# Mutating a nanobody against formylmethanofuran dehydrogenase subunit C

An aspartate sits on a helix of formylmethanofuran dehydrogenase subunit C from Gammaproteobacteria, offering a negative charge and hydrogen-bond acceptors beside a patch of nonpolar side chains. This site was the target for a 112-residue nanobody. All structures here were modeled, so every effect on binding is a prediction rather than a measurement.

Target sequence: MSALTFSAKHETAQRVDMSPLVCQLLKELSLADIAAIELQNGKRKIRVDELFDISGEDSQDIIINNSYAKLDFIGKELASGRMTVQGEAGAYFGMG

Starting nanobody: EVQLVESGGGLVQAGGSLRLSCVASGITIEDNLMAWYRQPPGNERDWVATIYKDSTGYADSVKGRFTVSRDNAKNTLYLQMNSLEPEDTATYYCWDHYNNIWGQGTLVTVSS

The predicted pose of the binder on its target:
């Protein structure tokens, strides 16, 4: 039983809207469905599992690993649980 | 034009039930990440429930009493609310992740 960890596999050229990856929204969702979530990446979408390796299971304790400055809105409107960023973060980190 | 329109709110006695609807237009909501939120009077907006593909999730305060569901043929998201309590009083909003769009809200008042 470990933190649900999204480890970036590469950096993107365009900004990524990370706002869907917040503890309350992911509560009780299956890992397979979480992996399939599409994040806004510039004018296109990118699947979570295309950008991140996913490990762990506890959606109420999220880690963003290998984070970089184009990952925007990490923790936006976080209402419960905990999110930790390992690396850099983009715009609106920790803001609602 | 992309729109989410909530309905089904109203005044209900404690212990009662309501079903909220969120009709989407201008987009297809099939398999989208969608959520219900609520804003109690004078308070911040709180997450209530999420639906995505085959997964659903609920806030602890509503688990076992509320059920989120989706009818893809009607392009409609539902929130079935049972065993309502006065603390469930709030304006309820639906949200669509793909378009980052909120509905206008529907007021639910639960009286004791």

Residues are numbered sequentially along each chain, not by an antibody scheme. Initially, the nanobody's CDR2 lay against the target from Leu25 to Ile37, including that aspartate, Asp33. CDR3 reached target Pro20, Glu38 and Lys45. Each mutant was built from and compared with the best design so far, called the reference.

## G57E

G57E came out far behind in the prediction. Gly57 in CDR2 had only grazed target Lys27, Glu28 and Leu29, and with glutamate the nanobody could not be placed reliably. The added side chain may have lacked room or been repelled by Glu28.

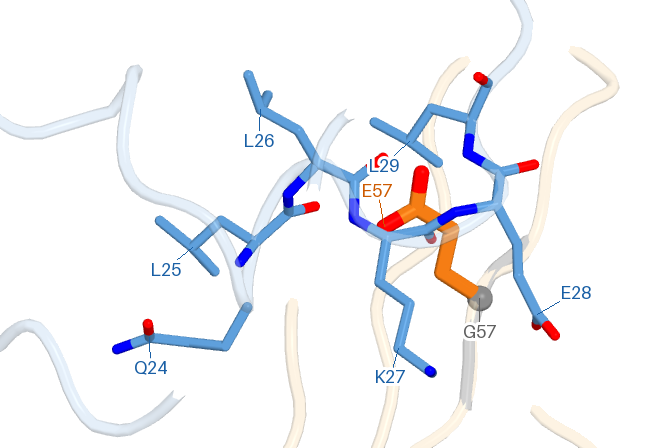
G57E near target Lys27, Glu28 and Leu29, with the old residue gray, the new side chain orange and target residues blue. Dashes in these pictures mark polar contacts in a single prediction; some don't hold up in repeat predictions, and the text doesn't count them.

## L33Y + T50D + D54E + H97Y

This mutant ranked much worse and had no dependable binding geometry. In the reference, the nanobody's Leu33 had brushed target Pro20 and Leu29, while its Thr50, Asp54 and His97 hydrogen-bonded to target Leu25, Asp33 and Glu38, respectively. Burying a charge at position 50 was one plausible cost, but no mutation was isolated.

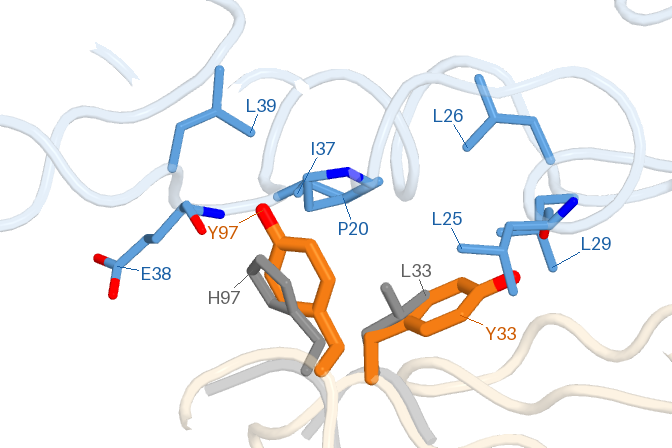
H97Y and L33Y with target Pro20, Leu25, Ile37 and Glu38.

## D31N + K53G + T56S + G57A

The prediction put this combination far behind, with its placement uncertain. The nanobody's Asp31 had made no lasting contact, and Thr56 and Gly57 only faint ones. Glycine removed the Lys53 side chain that had rested on target Asp33 and Ala36, and alanine may have crowded position 57. Either could have contributed.

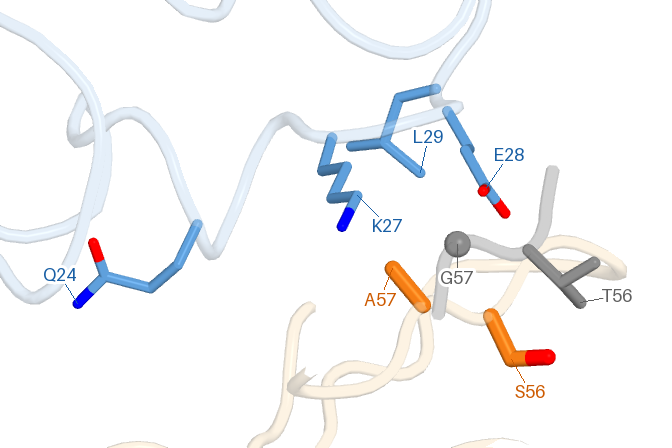
G57A and T56S beside target Lys27, Glu28 and Leu29.

## L33V + S55D + G57A + Y58S

These mutations ranked far worse, yielding no convincing complex. The nanobody's Ser55 had hydrogen-bonded to target Ser30 and Asp33, so aspartate there would set acid against acid. That suspicion could not be separated from the changes at its lightly engaged Leu33 and Gly57, or at Tyr58, whose backbone had bonded to target Glu28.

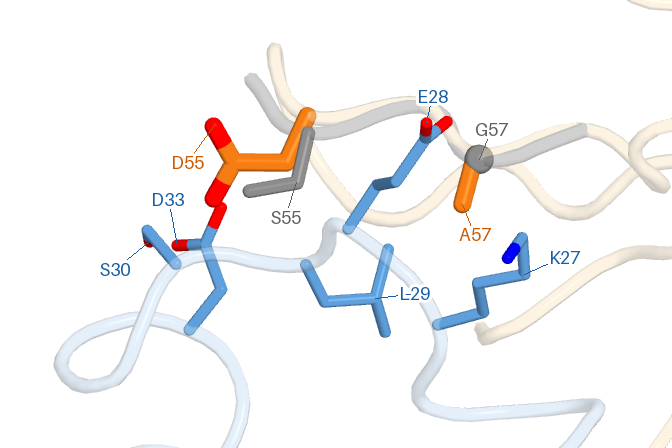
S55D and G57A with target Glu28, Leu29, Ser30 and Asp33.

## D54S

D54S came out ahead in the prediction and became the reference. Asp54 in CDR2 had bonded to target Asp33 through its backbone alone. Serine kept that bond and added one from its side chain. Exchanging a like charge for a hydroxyl donor probably explained the gain.

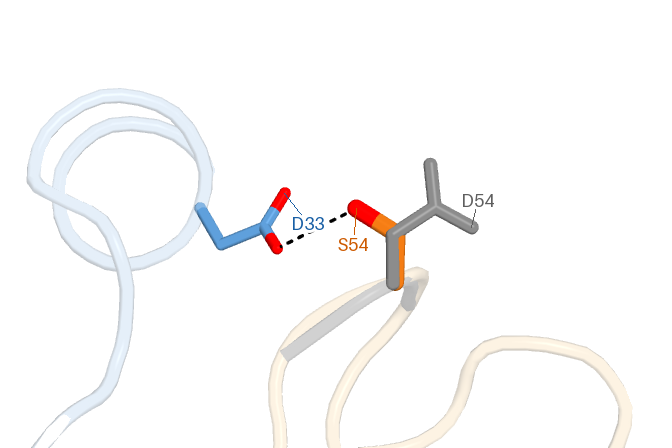
D54S next to target Asp33.

## T50W + W95M + H97N + Y98E

This set fell far behind in the prediction and found no trustworthy position on the target. The nanobody's Thr50 and Trp95 had both pressed against target Leu25, its His97 against Pro20 and its Tyr98 against Lys45. Enlarging position 50 while stripping rings from CDR3 probably spoiled the fit, though individual effects remained unknown.

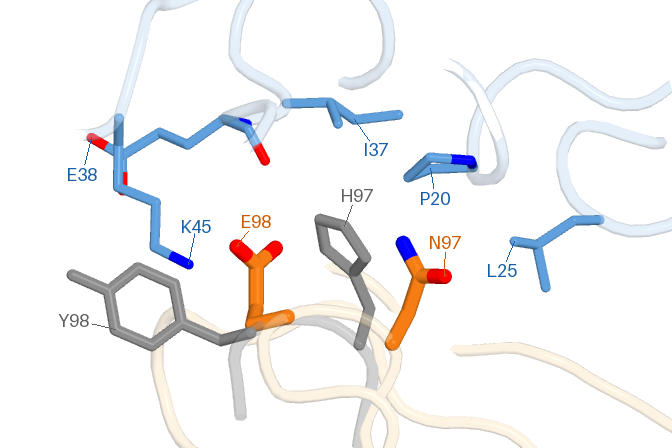
H97N and Y98E near target Pro20, Glu38 and Lys45.

## S55E

On its own, S55E ranked much worse. The nanobody's Ser55 had nestled against target Leu29 while bonding to Ser30 and Asp33, and the mutant's placement was unreliable. Glutamate is longer, negative and unable to replace a hydroxyl donor, all likely drawbacks here.

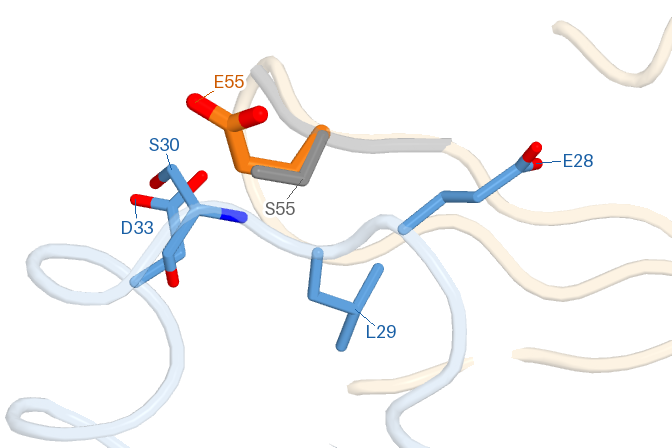
S55E among target Leu29, Ser30 and Asp33.

## T50Y

Tyrosine at position 50 ranked far worse, and modeling settled on no clear arrangement. Thr50 in CDR2 had touched target Leu25 and Leu29 while hydrogen-bonding to the Leu25 backbone. A ring was probably too large to do the same job.

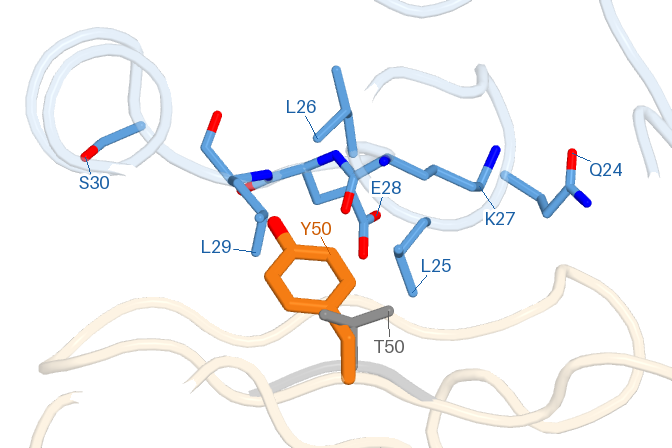
T50Y beside target Leu25 and Leu29.

## Y52F

Y52F ranked better and was carried forward. Phenylalanine preserved this CDR2 position's contacts with target Asp33, Ala36 and Ile37, but lost tyrosine's hydrogen bond to the Ala36 backbone. The contacts alone did not explain the gain. Perhaps that bond had not repaid the cost of taking the hydroxyl out of water.

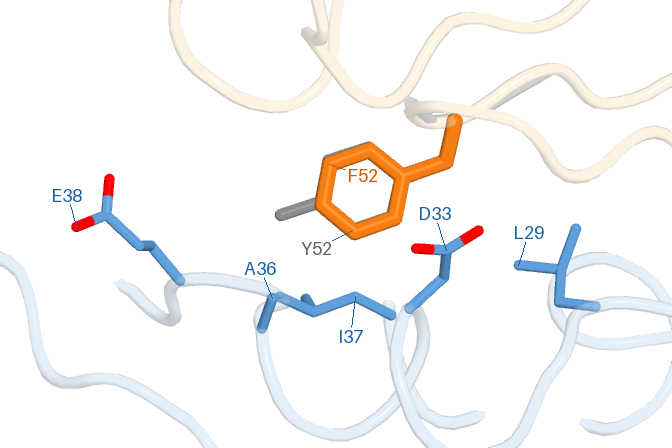
Y52F against target Asp33, Ala36 and Ile37.

## T50E

With T50E, the nanobody came out far behind in the prediction and lacked a credible binding mode. Glutamate would put a long, charged side chain where threonine had fitted against target Leu25 and Leu29. Together with T50Y, this suggested a need for something small and neutral.

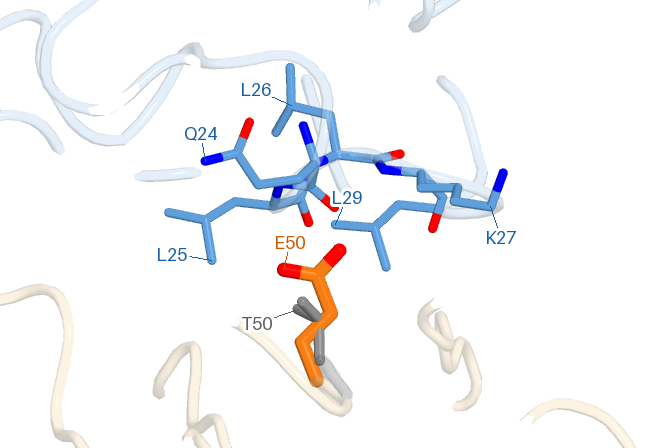
T50E with target Leu25, Lys27 and Leu29.

## Y58P

Proline at position 58 ranked much worse. The backbone hydrogen bond from the nanobody's Tyr58 to target Glu28 disappeared, leaving only glancing contact with Lys27 and Glu28. Proline lacks an amide hydrogen and restricts the backbone, either of which could have broken the pairing.

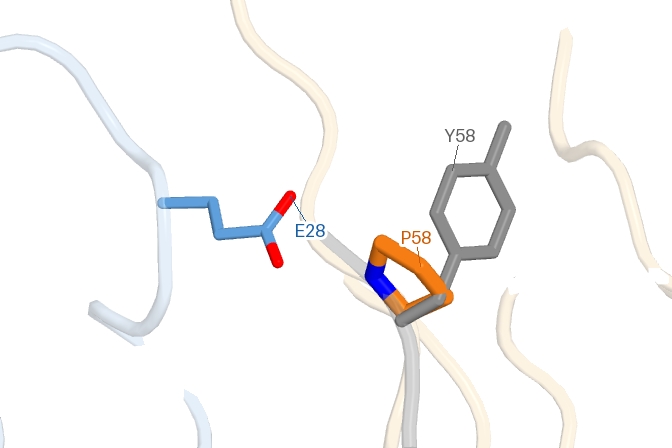
Y58P opposite target Glu28.

## F52H

F52H came out ahead in the prediction, making it the new reference. Like phenylalanine, histidine lay against target Ala36 and Ile37, but it also hydrogen-bonded to the Asp33 backbone. The smaller ring apparently offered a polar group in a more useful place than the original tyrosine had.

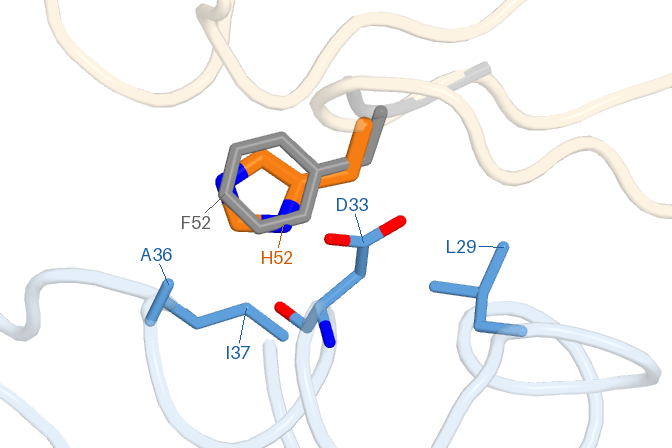
F52H with target Asp33, Ala36 and Ile37.

## K53R

K53R ranked about level, so the reference kept lysine. Arginine retained this CDR2 position's contacts with target Asp33 and Ala36 and gained a salt bridge to Asp33. It also approached target Arg47, whose like charge may have canceled the benefit.

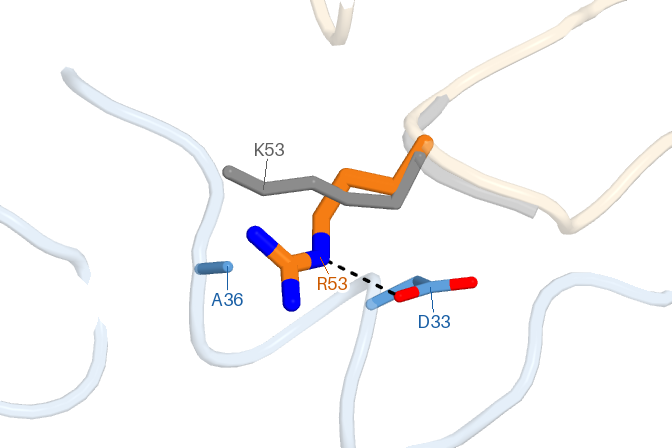
K53R beside target Asp33 and Ala36.

## D31G + T56I + Y58F + H97N

This combination ranked better, and all its mutations entered the reference. In the nanobody, Gly31 still had no lasting target contact, and Ile56 only skimmed Glu28 and Leu29. Phe58 kept the backbone bond to target Glu28, while Asn97 matched histidine by touching Pro20 and bonding to the Glu38 backbone. Such similar contacts left the gain unexplained, and no single mutation could be credited.

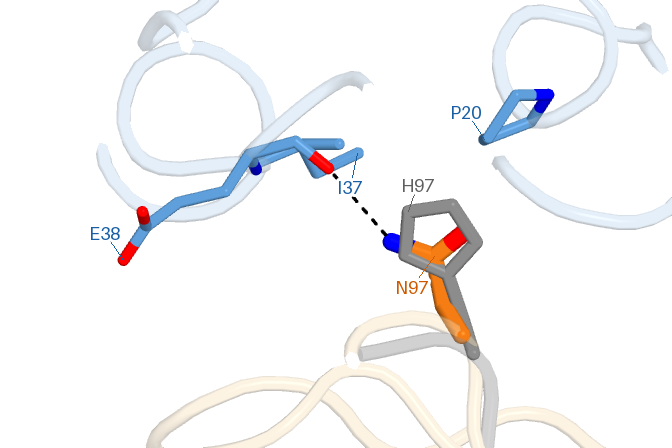
H97N with target Pro20, Ile37 and Glu38.

## S55L

The prediction placed S55L far behind, with no well-defined complex. Leucine added bulk and removed the hydroxyl through which serine could bond to target Ser30 and Asp33. Because leucine is neutral, charge was unlikely to be the whole problem with the earlier acidic replacements. Size and hydrogen bonding probably mattered too.

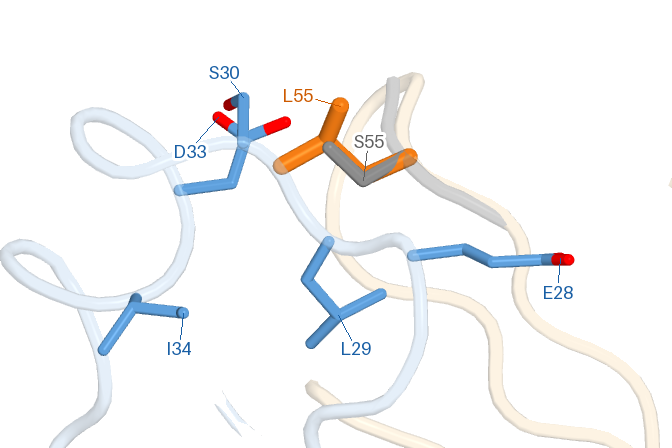
S55L near target Leu29, Ser30 and Asp33.

## I56V

I56V left the ranking essentially unchanged, and isoleucine stayed. Both side chains made only marginal contact with target Glu28 and Leu29, so trimming a carbon from this CDR2 position apparently cost little.

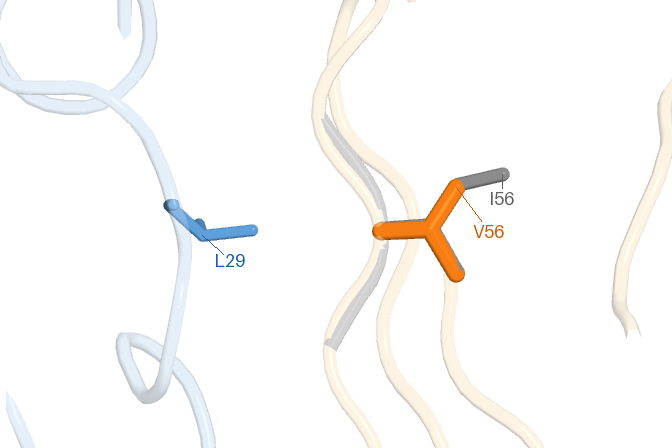
I56V alongside target Leu29.

## L33S + K53Y + F58W + Y98W

This mutant ranked far worse and could not be positioned with confidence. Serine shortened the nanobody's Leu33, which by then touched target Ile37. Bulkier rings replaced its Lys53, Phe58 and Tyr98, which had met target Asp33, Glu28 and the Glu38/Lys45 pair, respectively. Lost packing or crowding could have been responsible.

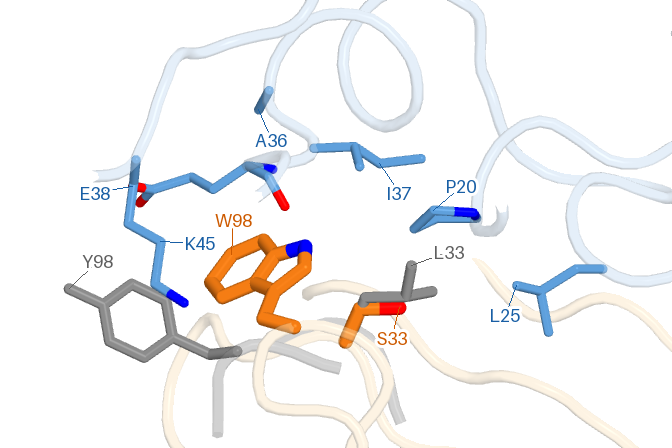
Y98W and L33S with target Ile37, Glu38 and Lys45.

## The resulting nanobody

The best design overall carried D31G + Y52H + D54S + T56I + Y58F + H97N. It ranked far better than the starting nanobody, and its interface was predicted with confidence.

Final nanobody: EVQLVESGGGLVQAGGSLRLSCVASGITIEGNLMAWYRQPPGNERDWVATIHKSSIGFADSVKGRFTVSRDNAKNTLYLQMNSLEPEDTATYYCWDNYNNIWGQGTLVTVSS

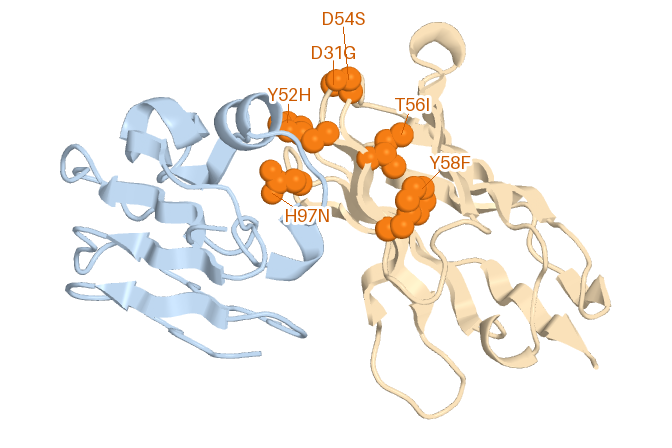
The final complex, with the target pale blue, the nanobody pale orange and side chains that differ from the start as orange spheres.

## What this target wants from a binder

The predictions favored small hydrogen-bond donors around target Asp33, supplied by the nanobody's Ser54 and Ser55, with Lys53 alongside. At nanobody position 52, they preferred histidine, a compact ring able to cover target Ala36 and Ile37 while bonding to the Asp33 backbone.

Against the target's leucines, the models favored small, neutral Thr50, with the nanobody's Trp47 and Trp95 also covering Leu25. Position 58 appeared to need a backbone free to bond with target Glu28, as with tyrosine or phenylalanine. In CDR3, Asn97 bonded to target Glu38 and Tyr98 lay against Glu38 and Lys45. Framework Asp60 and Lys63 formed salt bridges with target Lys27 and Glu28, although neither was varied.

The predictions argued against bulky or acidic side chains at nanobody positions 50 and 55, an acid at 54, glutamate in place of Gly57, and proline at 58.